The starting design is a nanobody modelled against an HTH gntR-type domain-containing protein from Eubacteriales. Its structures and affinity changes are all predictions, with no experiment behind them.

Target: MNIILDTESNISIYEQIVKSIKNSIIQEEIMPGDLLPSIRSLARDLQISVITTKRAYEELEKEGLIYSVQGKGFYVKEPNRQKLREEQLKDFENNFESLINEGKKLELTLEDMQDILKTLYEGR

Starting nanobody: QVQLQESGGGSVQAGGSLKLSCAASGRTISDYAMGWFRQAPGQDREFVATIFVGGRTFYADSVKGRFTISRDNAKNTGYLQMNSLKPEDTAVYYCAAAPLDATAPPSHWDYWGQGTQVTVSS

Predicted starting complex, target first:
């Protein structure tokens, strides 16, 4: 599991950790029942605070993606695949809308955007 | 709860150096990320540098290689060493602190100093 932090992002450090681990679960890079790194180990490896790392794990547990076992640590939980897919599609739509609005600022027409979309979708 | 006071600002000619200090009181700063921002007249507050509780540092591209952020937890003080100063570095410099590690967005920082003026003349 590789976590890369983007210091230029508007997304907070702990939220980036949440998204990275969530994506690893969705992509099956880590599987239900896998043990996650301890909060202290991850904080040391990323050179961030324990509080930031703890906040990320608390958010993942709140979302039902991980669970704690006293004396053992945090484990990956079987996700609700349908709910995760719905969230991914909604995030995609929001990002797409943002790009469309930027395109309108560049005075691109619907036809221009359709041509760009077709080219990109069919590209190699 | 955390109070921050900057010092060390002033006027310097281009190519010169200044070291800013940020004295913290009210709480031990060792549990907080510290950052520096700057604001030139008519501009938004711009991220300069951060040092996380764990020691990881990040810099804006405009200051990389010239500025160094550091901290002395025993003195409850953060620092910004500014070398090879340019007229475009002229701004009010603000120290900031947060319990969660933070970088560029000012809204991620909980505590702010009142600022110290840095003026770089050509």
């Amino acid at each position: 599991m590789n976590i890369i932090l983007d210091t230029e992002s508007n997304i907070s450090i702990y939220e980036q950790i949440v998204k990275s681990i969530k994506n690893s679960i969705i992509q099956e890079e880590i599987m239900p029942g896998d043990l996650l790194p301890s909060i202290r180990s991850l904080a040391r490896d990323l050179q961030i605070s324990v509080i930031t790392t703890k906040r990320a794990y608390e958010e993942l547990e709140k979302e039902g993606l991980i669970y704690s076992v006293q004396g053992k640590g945090f484990y990956v939980k079987e996700p609700n695949r349908q709910k995760l897919r719905e969230e991914q599609l909604k995030d995609f739509e929001n990002n797409f809308e943002s790009l469309i609005n930027e395109g309108k600022k560049l005075e691109l027409t619907l036809e221009d955007m359709q041509d760009i979309l077709k080219t990109l979708y069919e590209g190699r | 709860q955390v109070q921050l006071q900057e010092s060390g600002g002033g006027s310097v000619q281009a190519g010169g150096s200044l070291k800013l200090s940020c004295a913290a009181s009210g709480r031990t700063i060792s549990d907080y990320a510290m950052g520096w921002f700057r604001q030139a007249p008519g501009q938004d507050r711009e991220f300069v540098a951060t040092i996380f509780v764990g020691g990881r540092t990040f810099y804006a591209d405009s200051v990389k290689g010239r500025f160094t952020i550091s901290r002395d937890n025993a003195k409850n003080t953060g620092y910004l060493q500014m070398n090879s100063l340019k007229p475009e570095d002229t701004a009010v410099y603000y120290c900031a602190a947060a319990p969660l590690d933070a970088t560029a967005p000012p809204s991620h920082w909980d505590y702010w100093g009142q600022g110290t003026q840095v003026t770089v003349s050509s």

Numbering runs sequentially along each chain, without an antibody scheme. In the nanobody's CDR3, Asp101 hydrogen-bonds to target Ser49 and Thr52, Leu100 lies against target Tyr14 and Ile51, and Thr103, Pro105 and His108 follow the target loop from Thr7 to Ser12. CDR2 covers target Ile13, Thr7 and the stretch from Leu46 to Ser49.

## Step 1: F58L/D101S

Phe58 in CDR2 rests on target Thr7. Asp101 touches target Ile13 and Ile48 besides bonding to Ser49 and Thr52. With both swapped, predicted affinity decreases, and no reliable pose emerges. Serine may be too short to keep aspartate's bonds, but either swap could be responsible.

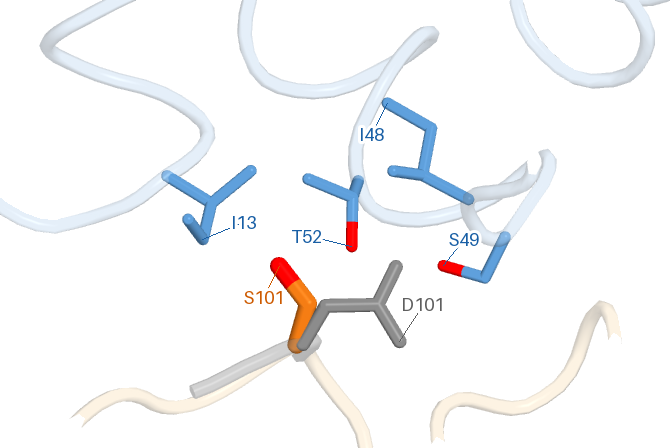
D101S laid onto the earlier pose near target Ile13, Ile48, Ser49 and Thr52, with the old side chain gray, the new one orange and target residues blue. Throughout, dashed lines are the polar contacts of just the one model drawn; the discussion ignores those that don't recur across predictions.

## Step 2: L100Q

Leu100 meets the target's helical residues Tyr14 and Ile51. Glutamine here lowers predicted affinity and leaves the binding mode uncertain. A polar amide is probably a poor substitute for leucine against an aromatic ring and an aliphatic side chain.

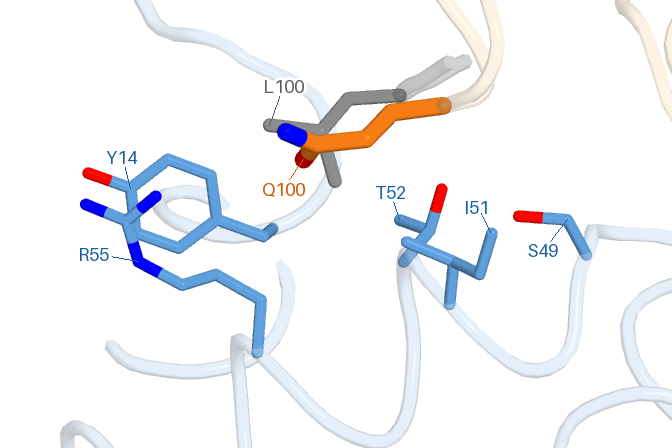
L100Q with target Tyr14, Ile51, Thr52 and Arg55.

## Step 3: G54H

Gly54 in CDR2 only grazes target Gln47 and Ile48. Predicted affinity is essentially unchanged by histidine, so the swap is not kept. The ring reaches target Ile48 and Ser49 while Asp101 loses touch with target Ile13, and these changes may cancel.

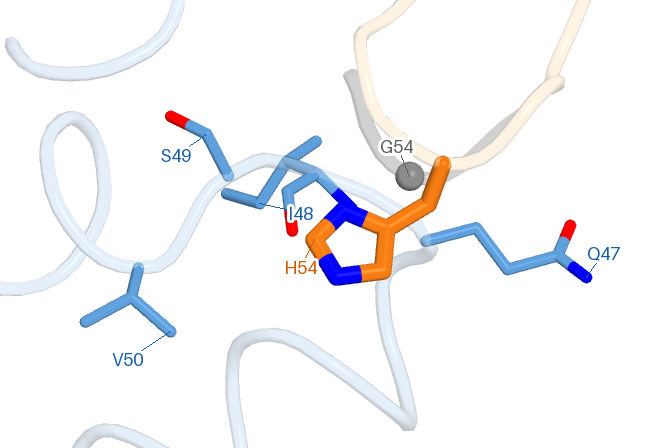
G54H beside target Gln47, Ile48, Ser49 and Val50.

## Step 4: D101T

This step changes only Asp101, the hydrogen-bond partner of target Ser49 and Thr52. Predicted affinity decreases, and the variant cannot be placed with confidence. Threonine's hydroxyl likely cannot stand in for a carboxylate, which accepts bonds from several donors at once.

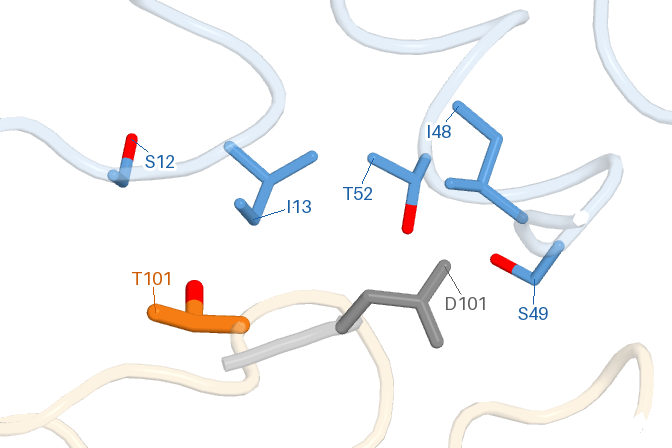
D101T laid onto the earlier pose, with target Ile13, Ile48, Ser49 and Thr52.

## Step 5: D101W

Tryptophan now replaces the same aspartate, which sits beside target Ile13 and Ile48. The result is a decrease in predicted affinity, again without a dependable pose. The indole could in principle suit isoleucines, but it is probably too large and cannot accept the bonds from target Ser49 and Thr52.

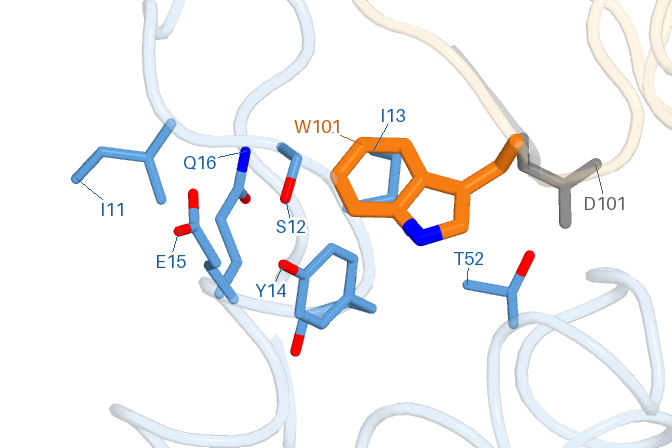
D101W laid onto the earlier pose, near target Ile13, Tyr14 and Thr52.

## Step 6: P105N

Pro105 in CDR3 leans against target Asn10. With asparagine, predicted affinity increases, and this variant becomes the running best. Asn105 hydrogen-bonds to Asn10, which proline cannot readily do. Nearby, Thr103 bonds to the target's Ser9 backbone, Ala104 reaches target Glu8 and His108 reaches Asn10. Framework Asp61 also no longer sits near the like-charged Glu8. Removing the rigid proline may let CDR3 follow the target loop more closely.

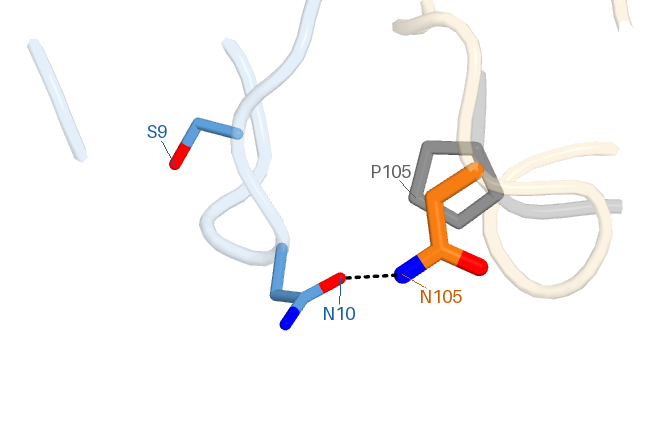
P105N next to target Ser9 and Asn10.

## Step 7: R56H

Arg56 in CDR2 bonds to the backbone of target Leu46 and lies along Gln47. Histidine raises predicted affinity and is carried forward. It keeps the Gln47 contact but gives up the bond. Val53 now meets target Ile51 and Leu100 meets target Arg55, while Asp101 leaves target Ile48. The shorter side chain may allow a better overall seating.

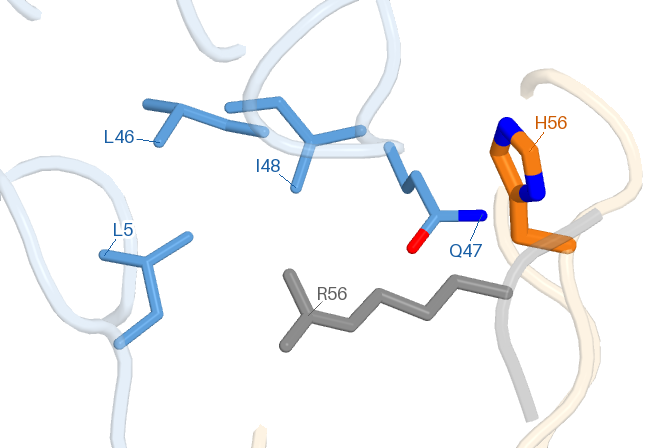
R56H with target Leu46, Gln47 and Ile48.

## Step 8: F58G/L100Q

Phe58 covers target Thr7, and Leu100 now spans target Tyr14, Ile51 and Arg55. Predicted affinity falls below that of the running best. Gly58 hardly reaches Thr7, though the nanobody's Thr50 and Phe52 now touch it. Gln100 bonds to Arg55 but leaves Tyr14 and Ile51, and Asn105 loses its bond to target Asn10. Lost nonpolar contact is a plausible cause, consistent with step 2, although the share of each swap is unknown.

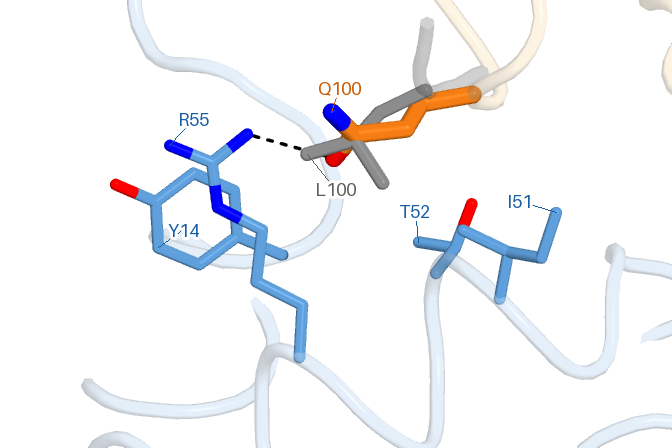
L100Q among target Tyr14, Ile51, Thr52 and Arg55.

## Step 9: Y59L

Tyr59, at the end of CDR2, makes no lasting contact with the target. Predicted affinity holds about level with leucine, and the running best stands. Leu59 is equally uninvolved, which probably explains the indifference.

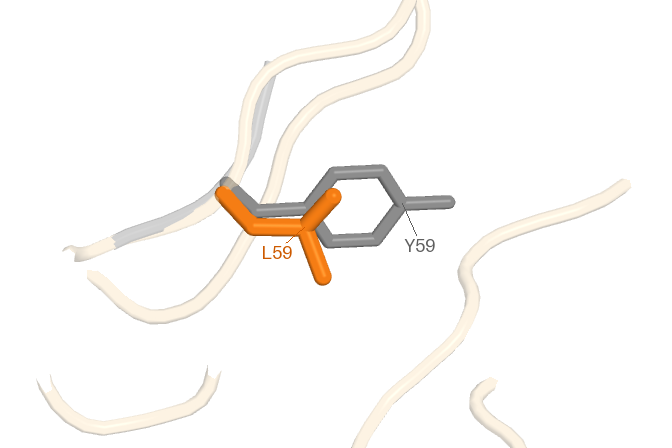
Y59L, with no target residue close enough to draw.

## Step 10: F52Y/L100E

Phe52 in CDR2 sits against target Ile13 and Ile48, and Leu100 against target Tyr14, Ile51 and Arg55. Together these swaps decrease predicted affinity. Tyr52 retains only Ile48. Glu100 forms a salt bridge with Arg55 but leaves Tyr14 and Ile51, and Val53 also loses Ile51. Both swaps bring polar groups to nonpolar surfaces, and the salt bridge apparently fails to repay the combined cost.

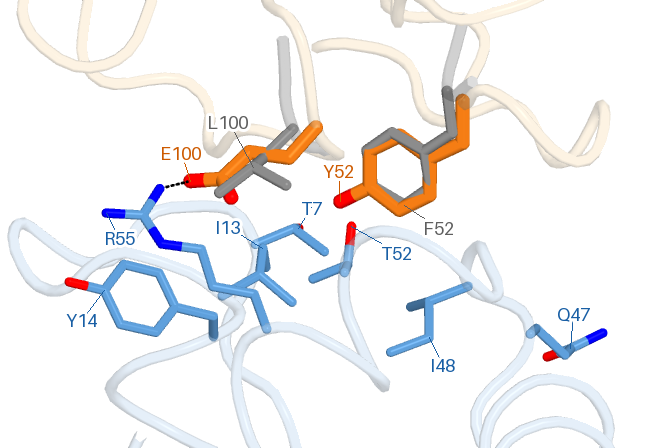
F52Y/L100E with target Ile13, Tyr14, Ile48 and Arg55.

## Step 11: Y59L/T103G

Tyr59 lies off the interface, whereas Thr103 touches target Thr7 and Ile13 and bonds to the Ser9 backbone. Predicted affinity increases, making this pair part of the running best. Leu59 still makes no contact, and Gly103 merely brushes Thr7. However, His56 gains a bond to the target's Gln47 backbone, and Asn105 shifts its bond to the backbone of target Asn10 while nestling against that residue. Since Y59L alone was neutral, T103G is the likelier cause, perhaps because glycine lets the loop settle closer.

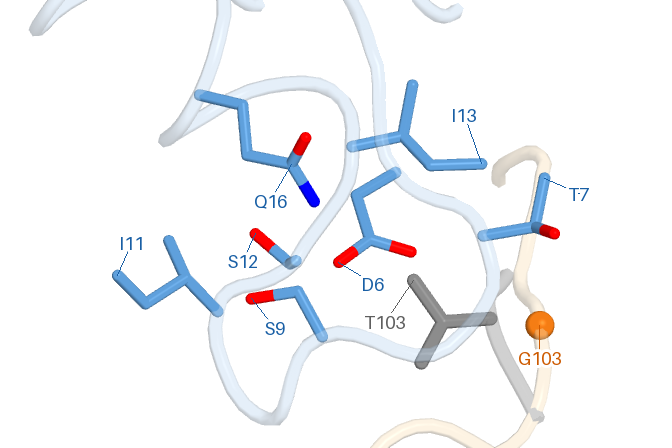
T103G near target Thr7, Ser9 and Ile13.

## Step 12: G54Y/D101S

Gly54 now skims target Ser49, and Asp101 remains bonded to Ser49 and Thr52. Predicted affinity drops sharply, with no trustworthy pose. Steps 4 and 5 make the loss of aspartate a likely contributor, but crowding by tyrosine cannot be excluded.

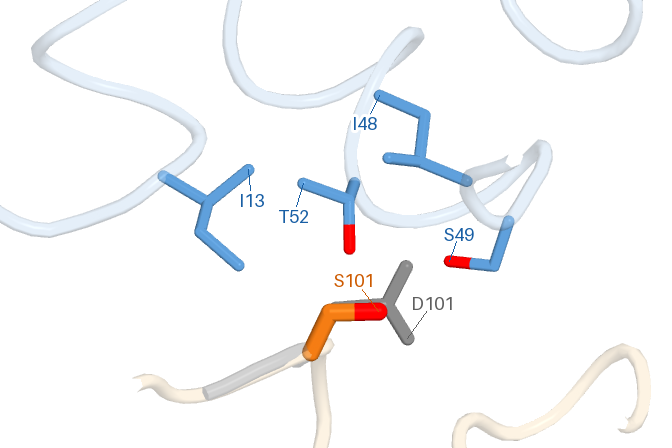
D101S laid onto the earlier pose, with target Ile13, Ile48, Ser49 and Thr52.

## Step 13: V53Q/H56N

Within CDR2, Val53 touches target Ser49, and His56 lies against target Gln47 and bonds to its backbone. The pair brings a decrease in predicted affinity. Gln53 keeps the Ser49 contact, and Asn56 bonds to the backbones of target Leu46 and Gln47. In CDR3, though, Leu100 trades target Arg55 for Thr52, while Asp101 and Asn105 fit less snugly against target Ser49 and Asn10. The local bonds may come at CDR3's expense, but neither swap can be singled out.

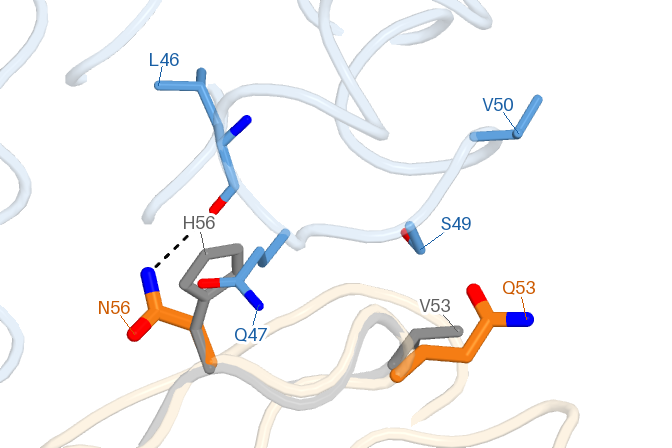
V53Q/H56N with the old binder laid onto the new pose, beside target Leu46, Gln47, Ser49 and Val50.

## Step 14: D101E

Glutamate lengthens Asp101, the partner of target Ser49 and Thr52, by one methylene. Predicted affinity decreases steeply. Glu101 keeps those hydrogen bonds and even reaches target Ile13 and Ile48. Yet His56 loses its bond to target Gln47, Leu100 leaves target Arg55, and Asn105 loosens against target Asn10. The extra length probably displaces the rest of the nanobody, so matching the charge is not enough.

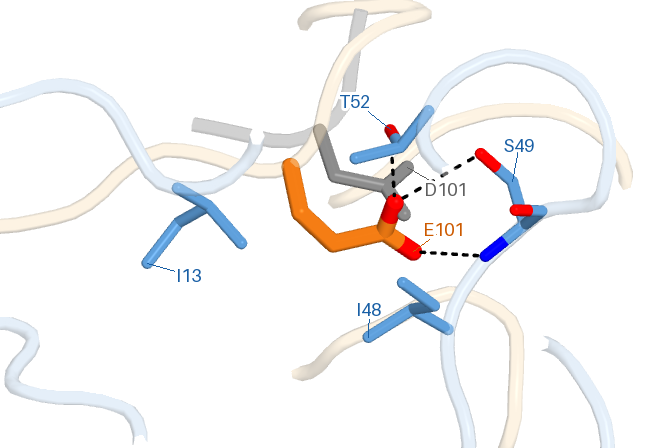
D101E with target Ile13, Ile48, Ser49 and Thr52.

## Step 15: A104L

Ala104 in CDR3 makes a main-chain hydrogen bond with target Thr7 and touches Glu8. Leucine causes a large decrease in predicted affinity. Both local interactions survive, but His56 loses its bond to target Gln47, Leu100 leaves target Arg55, and Asp101 lies less closely against target Ser49. The added bulk may tilt the nanobody, although the contacts do not fully explain so large a loss.

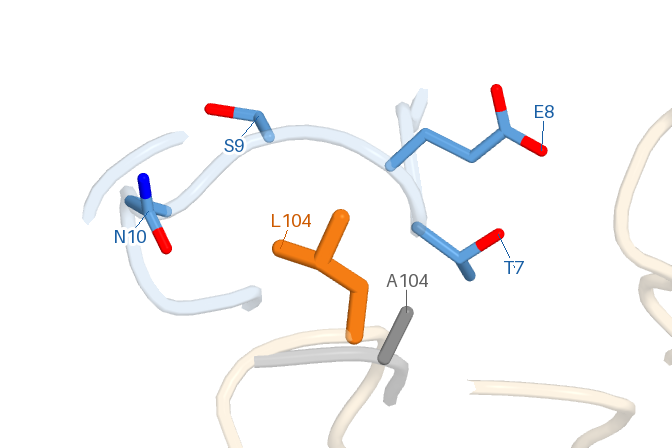
A104L along target Thr7, Glu8, Ser9 and Asn10.

## Step 16: G103I

Gly103 makes only faint contact with target Thr7. With isoleucine, predicted affinity decreases greatly. Ile103 touches target Thr7 and Ile13, as threonine once did, but Ala104 loses both its Thr7 bond and its Glu8 contact, and His56 loses its bond to target Gln47. Together with step 11, this suggests that a branched side chain here holds the loop away from the target.

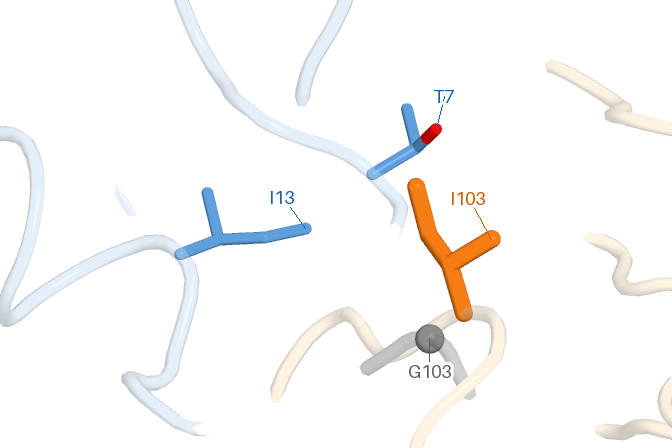
G103I against target Thr7 and Ile13.

## What the predictions favor

The best design overall comes from step 11 and carries R56H/Y59L/T103G/P105N. Its predicted affinity is far higher than at the start, and its modelled interface is moderately confident.

Final nanobody: QVQLQESGGGSVQAGGSLKLSCAASGRTISDYAMGWFRQAPGQDREFVATIFVGGHTFLADSVKGRFTISRDNAKNTGYLQMNSLKPEDTAVYYCAAAPLDAGANPSHWDYWGQGTQVTVSS

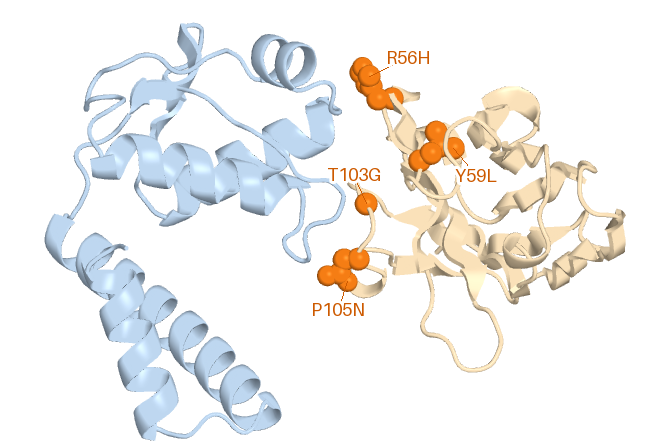
The final complex, with the target pale blue, the nanobody pale orange and side chains that differ from the start as orange spheres.

The predictions favor aspartate at nanobody position 101, bonded to target Ser49 and Thr52. Every replacement tried there fares worse, even glutamate. Beside it, they favor nonpolar Leu100 against target Tyr14, Ile51 and Arg55. Phe52 on target Ile13 and Ile48, Val53 on Ser49 and Phe58 on Thr7 are worth retaining, though they were changed only in pairs.

Along the target's Thr7 to Ser12 loop, the preference is for small residues and backbone hydrogen bonds: Gly103, Ala104 bonded to Thr7, and Asn105 and His108 bonded to Asn10. His56 suits the target's Gln47 better than arginine does, while the swaps tried alone at 54 and 59 matter little.

The changes to avoid are bulk at 103 or 104, a different length or chemistry at 101, and polar replacements for Leu100. In these models, a new local contact is often outweighed by what the rest of the interface gives up.